Side-chain replacements in a nanobody directed at a RidA family protein

The surface covered by the nanobody comprised one face of a helix, a neighbouring loop and the N-terminal stretch of a RidA family protein from Paenibacillus. All structures and effects on binding described here were computed predictions, not laboratory measurements.

Target sequence: MNIKRQSYGTEEIPFSPFSESDSHLFVSGQGGNDPLTGEINIGDLESQTINTVKNIEIILGQRGLTLKDVVKVNIFLTNRQHYAQFNQIYSLLFPRPYPARTLIYCDLNFDLLVEIDVIAKLKPV

Starting nanobody: QVQLVESGGGVVQPGRSLRLSCAASGFISGVLYMGWYRQAPGKQRELVASIFAASGRTNYADSVKGRFTISRDNSKNTMYLQMNSLKPEDTAVYYCATLIKRDPLIESYWGQGTQVTVSS

In silico complex, binder last:
Amino acid sequence: MNIKRQSYGTEEIPFSPFSESDSHLFVSGQGGNDPLTGEINIGDLESQTINTVKNIEIILGQRGLTLKDVVKVNIFLTNRQHYAQFNQIYSLLFPRPYPARTLIYCDLNFDLLVEIDVIAKLKPV
Amino acid sequence: QVQLVESGGGVVQPGRSLRLSCAASGFISGVLYMGWYRQAPGKQRELVASIFAASGRTNYADSVKGRFTISRDNSKNTMYLQMNSLKPEDTAVYYCATLIKRDPLIESYWGQGTQVTVSS
């Protein structure tokens, strides 16, 4: 079965997957659903973190970018006790040198344990 | 559109190897992400291995790390899954899948699957 997804803006939600301004790309907050099946592994921080970063990478890829182009990361966790495990997973996914980062704790929609947004630098045209 | 066709499945004994192929045909420009998924009877479909087109970054399910390798041959529009040291727990239908940029859309495509059976 083949499923279509909008790459920029959707008719049913009040935000875009990303937007551009001058030399930067702003990526909307992503959750831990599998990029192809859409399923979330409830209670599984590792699975959700990996999938969150994959969903960011898919969006970056639409503009030929990778995680190497990320200059800022905003991280939202639901549980303070996840901090050490999250950092371990994060360090395996993000390339050095690490981008600037903010991490806070807050409630999240659905069964999300983690949500991440990024700002990336566009390549010159 | 895009058609994905898996091949290379079969029945093998534990400890043996198989190589799955996923041939893509049609208008395949704009590939973002590719993966192998599997589904055993009575279970949900799960990710096995994935690769990003732009970065080449791969991910593997814990159950297959060190045994399976995902790769691509861009000249043939083909993705592979090398499956070594196969176990009975690897028995499943294996699907290839891809996400392709089709502005303003991203489209997903799935193959019809190939059976892998590991039994003594």
């Amino acid at each position: 079965m083949n499923i279509k997804r909008q790459s920029y803006g959707t008719e049913e939600i009040p935000f875009s997957p990303f937007s551009e301004s001058d030399s930067h790309l702003f990526v909307s907050g992503q959750g831990g659903n599998d990029p192809l099946t859409g399923e979330i592994n409830i209670g599984d921080l590792e699975s959700q973190t990996i999938n969150t970063v994959k969903n960011i990478e898919i969006i970056l890829g639409q503009r030929g970018l990778t995680l190497k182009d990320v200059v800022k990361v905003n991280i939202f966790l639901t549980n303070r006790q996840h901090y050490a495990q999250f950092n371990q997973i994060y360090s395996l996914l993000f390339p050095r040198p690490y981008p600037a980062r903010t991490l806070i704790y807050c409630d999240l929609n659905f069964d999300l344990l983690v949500e991440i947004d990024v700002i990336a630098k566009l390549k010159p045209v | 559109q895009v058609q994905l066709v898996e091949s290379g499945g079969g029945v093998v004994q534990p400890g043996r190897s198989l190589r799955l192929s996923c041939a893509a045909s049609g208008f395949i420009s704009g590939v973002l992400y590719m993966g192998w998924y599997r589904q055993a009877p009575g279970k949900q479909r799960e990710l096995v291995a994935s690769i990003f087109a732009a970065s080449g970054r791969t991910n593997y399910a814990d159950s297959v790390k060190g045994r399976f390798t995902i790769s691509r041959d861009n000249s043939k529009n083909t993705m592979y899954l090398q499956m070594n040291s196969l176990k009975p727990e690897d028995t499943a239908v294996y699907y290839c899948a891809t996400l392709i940029k089709r502005d303003p859309l991203i489209e997903s495509y799935w193959g019809q699957g190939t059976q892998v059976t590991v039994s003594s």

Numbering ran sequentially along each chain rather than by an antibody scheme. Initially, binder Y37, A97 and W110 lay against the target loop D34–T37, CDR2 faced the helix around target K54 and E57, and binder Y33 and L99 spanned both surfaces. Each variant was made from the incumbent, the best design so far. Replacements always refer to the binder.

The first variant was Y33E+S55G+R57S. Y33 had touched target P35, L36, K54 and I58 and hydrogen-bonded to K54, S55 had met target T66, and R57 had formed a salt bridge with target E57. Predicted binding was far worse than the incumbent's. No reliable pose emerged, plausibly because aromatic packing and a charge pair disappeared together.

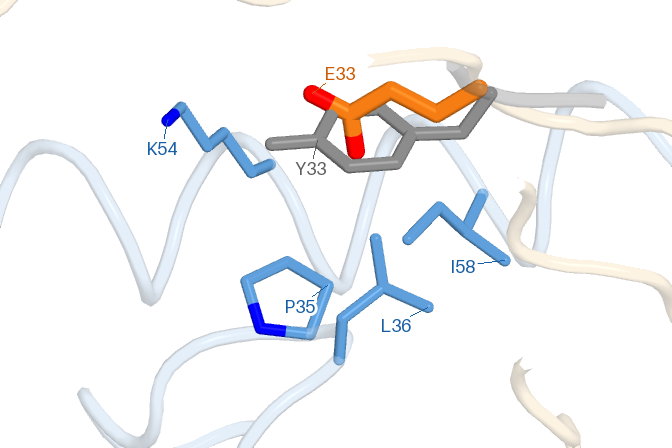
Y33E is shown by target P35, L36, K54 and I58, with the old side chain gray, the new orange and target residues blue. These views use one predicted model apiece and draw its polar contacts as dashes; only those that persist from model to model count as bonds in the text.

Y33E+S55G altered the same tyrosine and serine contacts but retained R57. It was predicted to impair binding severely. The nanobody lay differently, with E33 grazing target Q62 and G55 lacking a steady partner, so keeping the arginine was insufficient.

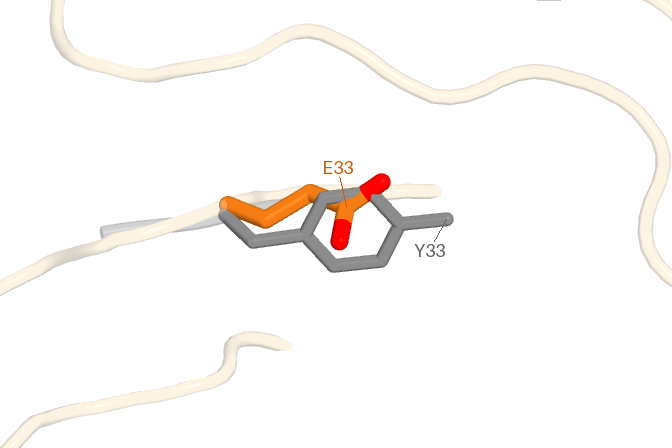
Y33E is shown without target residues.

S55V+L105W changed residues resting on target T66 and K4, respectively, and left the modelled hold looser. V55 still met T66, whereas W105 only brushed target Q62, suggesting that the bulky indole fitted poorly.

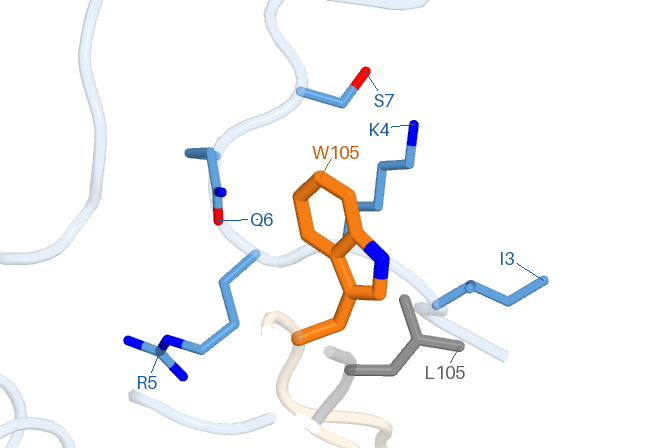
L105W is shown with target I3 to S7.

In M34V+K101D+L105D, M34 had lacked steady contact, K101 had hydrogen-bonded to the backbone of target Q62, and L105 had touched target K4. Computed binding strength was higher, and the variant became the incumbent. D101 hydrogen-bonded to Q62, D105 lay against K4, and V34 remained off the interface. Acidic side chains may have suited the basic target residues nearby, although no replacement was tested alone.

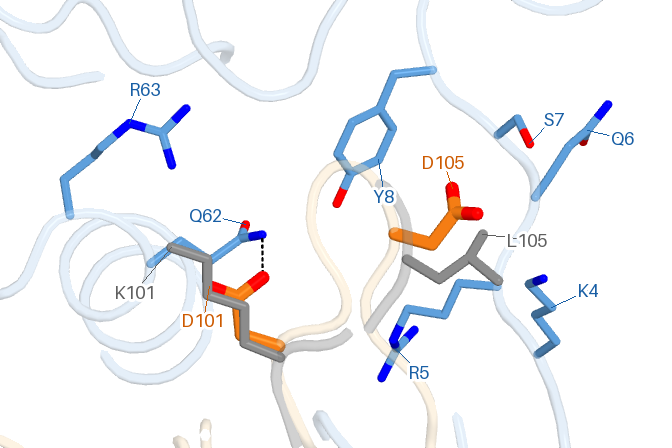
L105D and K101D are shown with target K4, R5, Q62 and R63.

I106R+S108M replaced residues whose backbones paired with target R5 and I3; I106 also touched target Q62. Expected binding was much worse than the incumbent's. No dependable pose was found, and the longer side chains may have disturbed the seating of CDR3.

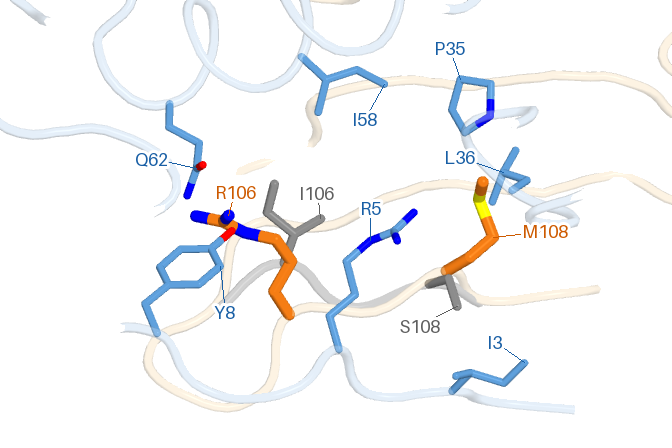
I106R and S108M are shown with target I3, R5 and Q62.

A54V+D103L changed an alanine that skimmed target L65 and T66 and an aspartate salt-bridged to target R63. The pair improved predicted binding and was carried forward. V54 settled against target G61 and G64, and L103 against target F18 and Q62. Added nonpolar contact at either site may have outweighed the lost salt bridge.

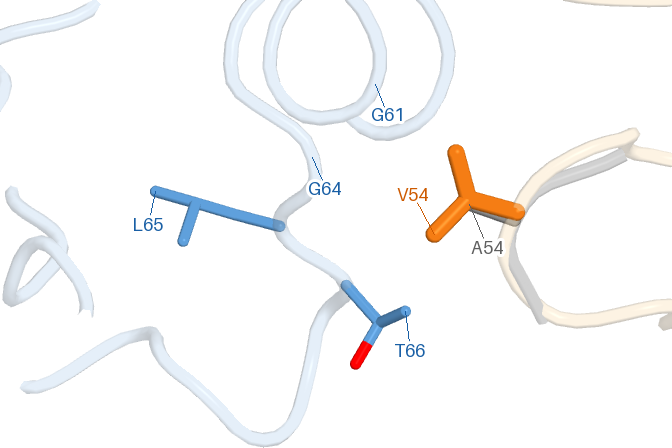
A54V is shown with target G61, G64, L65 and T66.

T98S+L103D altered a marginal contact with target L36 and removed the leucine lying on target F18 and Q62. The modelled hold became far looser, without a credible pose. Because earlier incumbents had tolerated D103, the lost contacts did not readily explain so large a decline.

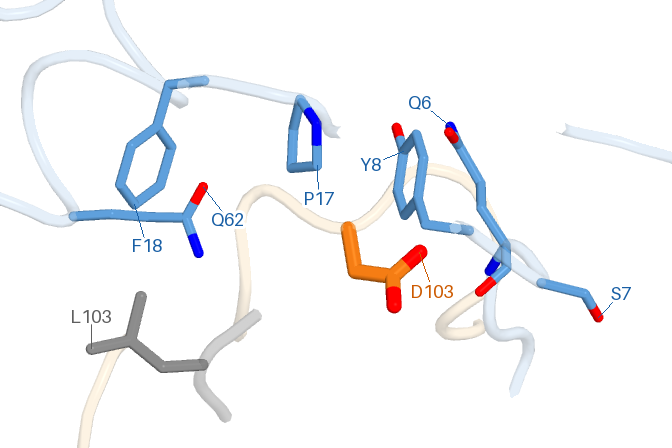
L103D is shown with target P17, F18 and Q62.

In F52Y+L99W+Y109V, F52 had covered target K54, E57 and I58, L99 had met target P35, L36 and I58, and Y109 had grazed target N2. Computed binding strength was much lower. The nanobody could not be placed reliably; crowding by tryptophan between loop and helix was one possible cause.

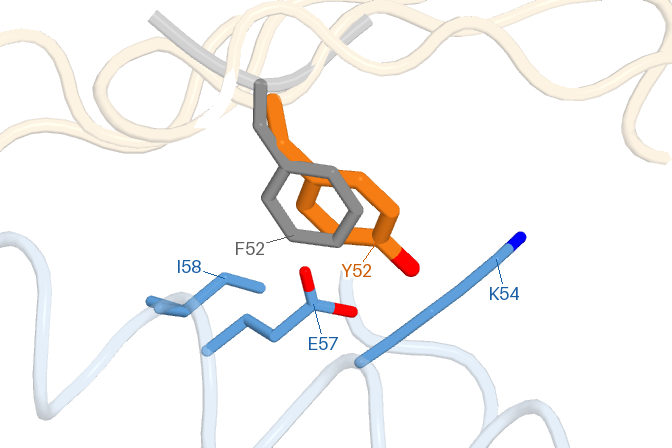
F52Y is shown with target K54, E57 and I58.

D105L+E107L removed two acids, the first lightly touching target R5, Q6, Y8 and Q62, the second salt-bridged to R5. Predicted binding was far worse than the incumbent's. In a different pose, L105 met target N33, I40, F110 and L112, while L107 brushed target N33 and P35. Leucine had been tolerated at 105 originally, so E107L or the combined loss of charge may have been responsible.

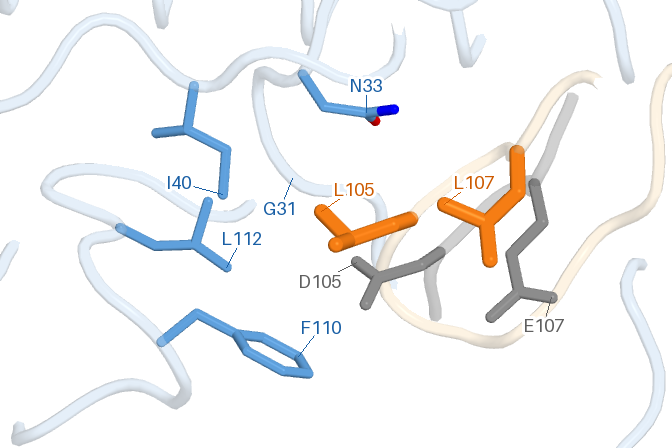
D105L and E107L are shown with target N33, I40, F110 and L112.

A97I+L99D changed two residues resting on target L36, with L99 also reaching target P35 and I58. The pair greatly impaired modelled binding and gave no trustworthy pose. Burying a carboxylate on this nonpolar patch was probably costly, and isoleucine may have added crowding.

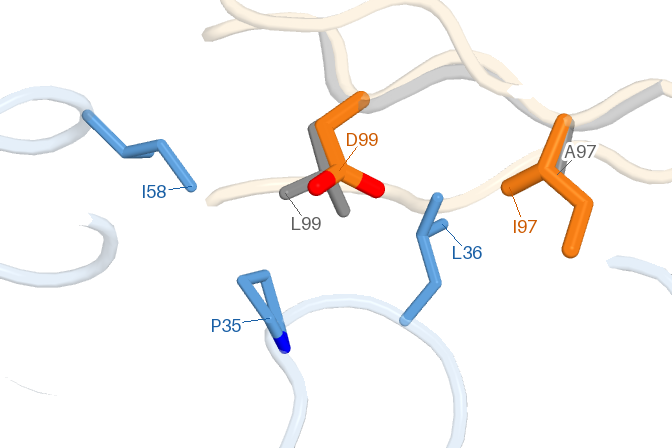
L99D and A97I are shown with target P35, L36 and I58.

F52I+P104D replaced the ring lying on target K54, E57 and I58 and a proline skimming target P17 and Q62. The predicted hold was tighter, and both replacements were kept. I52 retained K54 and E57, while D104 only grazed target K4. Binder S50 and N59 gained hydrogen bonds to K54, although L103 lost its packing on target F18 and Q62. The smaller residue at 52 may have let polar neighbours reach the lysine.

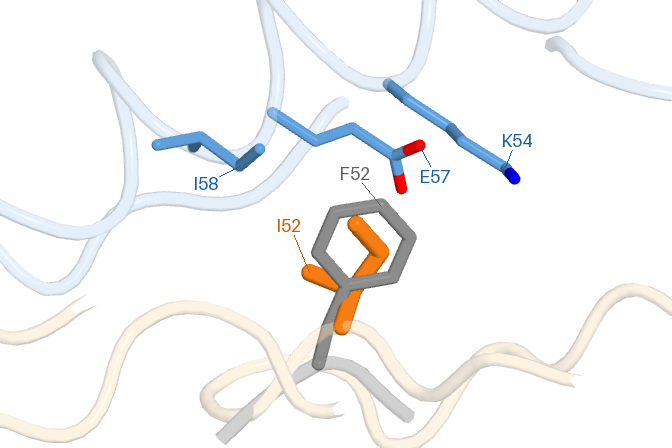
F52I is shown with target K54, E57 and I58.

G35F+S108M changed a glycine without steady target contact and a serine that now barely reached target L36. Expected binding strength was far lower, and no pose was reliable. Lost contacts offered little explanation, but there may have been no room for the added bulk.

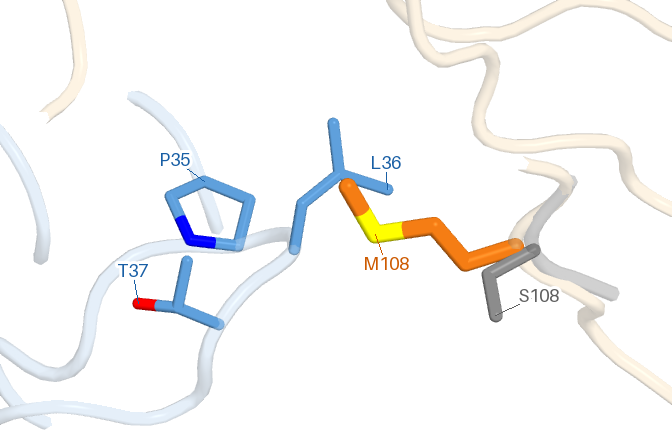
S108M is shown with target P35, L36 and T37.

Y33E+I52T+D104V replaced the tyrosine spanning loop and helix, the isoleucine on target K54 and E57, and the aspartate near target K4. Computed binding was much worse than the incumbent's, with no settled placement. Every variant containing Y33E had fared badly, which implicated the tyrosine without isolating it.

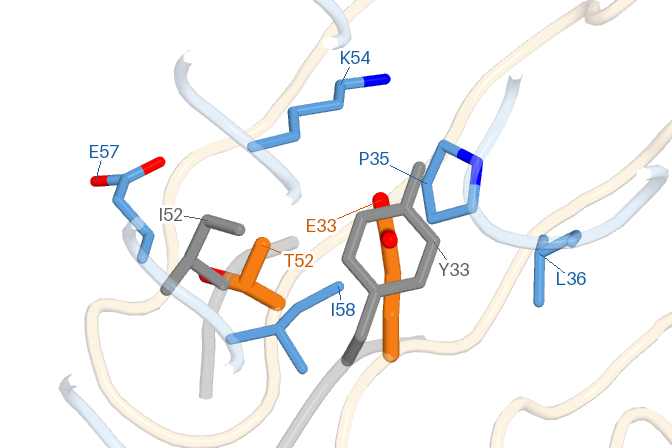
Y33E and I52T are shown with target P35, L36, K54, E57 and I58.

In D104N+D105E, D104 had grazed target K4 and D105 had no steady partner. The pair had essentially no effect on predicted binding, and the incumbent stayed. N104 hydrogen-bonded to target R63 and, through its backbone, to target Q62, which E105 brushed. This segment apparently accommodated similar polar residues, and extra hydrogen bonds brought no evident gain.

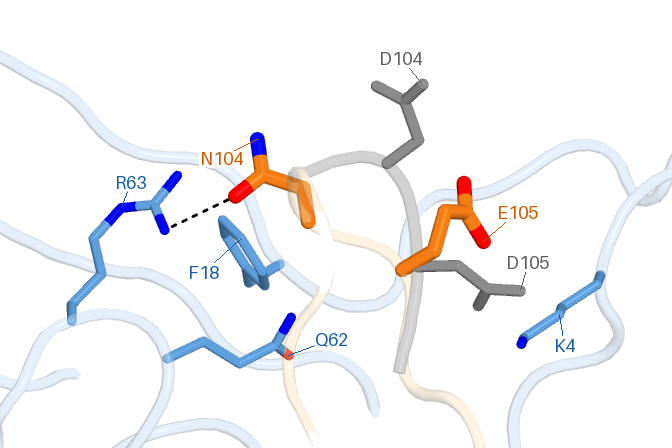
D104N and D105E are shown with target K4, F18, Q62 and R63.

G35T+I52Y+N59R changed the noncontacting glycine, the isoleucine on target K54 and E57, and the asparagine hydrogen-bonded to K54. It left the modelled hold far looser. In a shifted pose, T35 met target L36, Y52 covered target K54, E57 and I58, and R59 salt-bridged to E57. However, binder Y33 lost its packing and hydrogen bond with K54, and binder L32 lost I58, suggesting that the new contacts displaced more valuable ones.

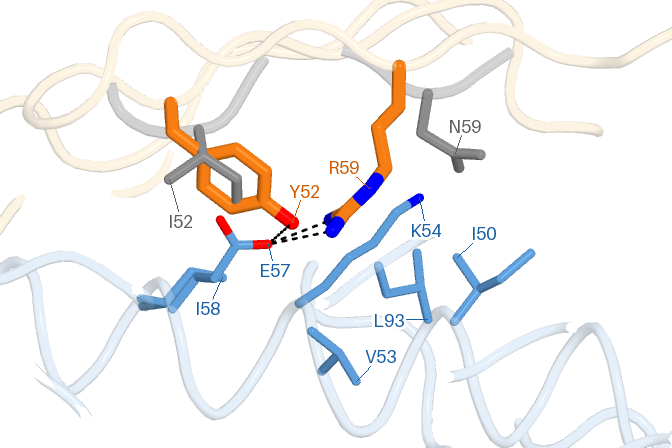
I52Y and N59R are shown with target K54, E57 and I58.

In I52K+V54H, I52 had touched target K54 and E57, and V54 had rested on target G61, G64 and T66. Computed binding strength was much lower, with no convincing pose. The new lysine may have been repelled by target K54, or histidine may have been too large for the end of the helix.

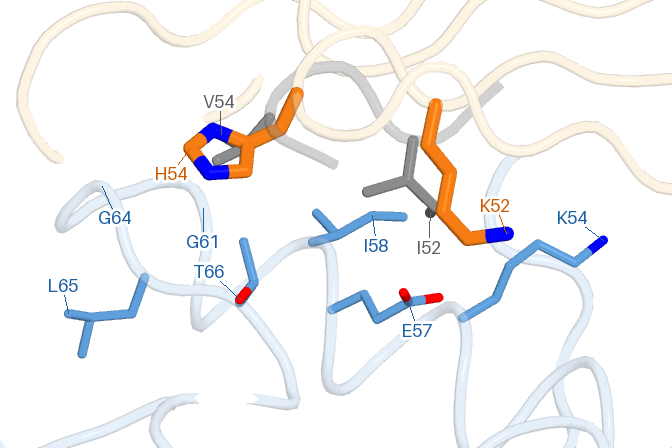
V54H and I52K are shown with target K54, E57, G61, G64 and T66.

D104V+D105L replaced two aspartates whose only contact was a slight one between D104 and target K4. Predicted binding was far worse than the incumbent's, and placement was uncertain. Direct contacts did not explain this; the acids may have influenced loop conformation or overall charge.

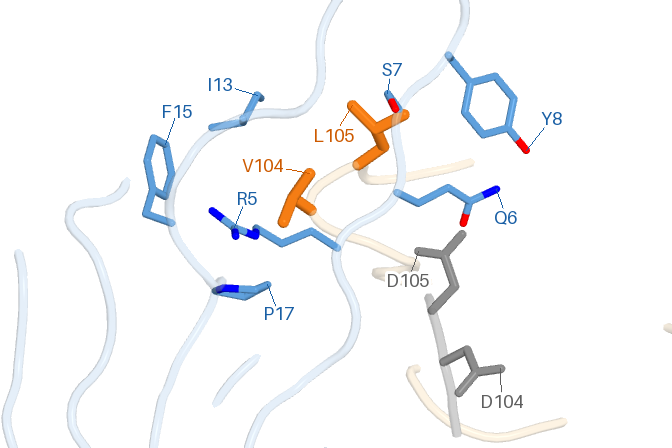
D105L and D104V are shown with target R5 to Y8, I13, F15 and P17.

The best design overall carried M34V+F52I+A54V+K101D+D103L+P104D+L105D and was predicted to bind far better than the starting nanobody, with a confidently modelled interface.

Final nanobody: QVQLVESGGGVVQPGRSLRLSCAASGFISGVLYVGWYRQAPGKQRELVASIIAVSGRTNYADSVKGRFTISRDNSKNTMYLQMNSLKPEDTAVYYCATLIDRLDDIESYWGQGTQVTVSS

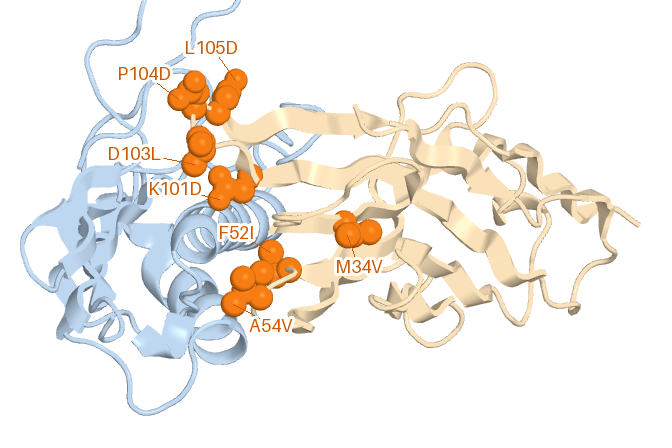
The final complex is shown with the target pale blue, the binder pale orange and the side chains differing from the start as orange spheres.

Taken together, the predictions favoured aromatic and nonpolar cover for target P35, L36 and I58, supplied by binder L32, Y33, Y37, A97, L99 and W110. They also favoured polar partners around that patch: binder Y33, S50 and N59 for target K54, binder R57 for target E57, binder Y37 for target D34, and binder D101 for target Q62. Compact aliphatic residues at binder 52 and 54 suited the helix and its end, alongside a CDR3 that retained acidic residues.

Because replacements always came in groups, individual preferences remained inferences. The predictions argued against acids at binder 33 or 99, positive charge beside target K54, added bulk at binder 35, 97, 99 or 108, and exchanging pairs of CDR3 acids for hydrophobic residues.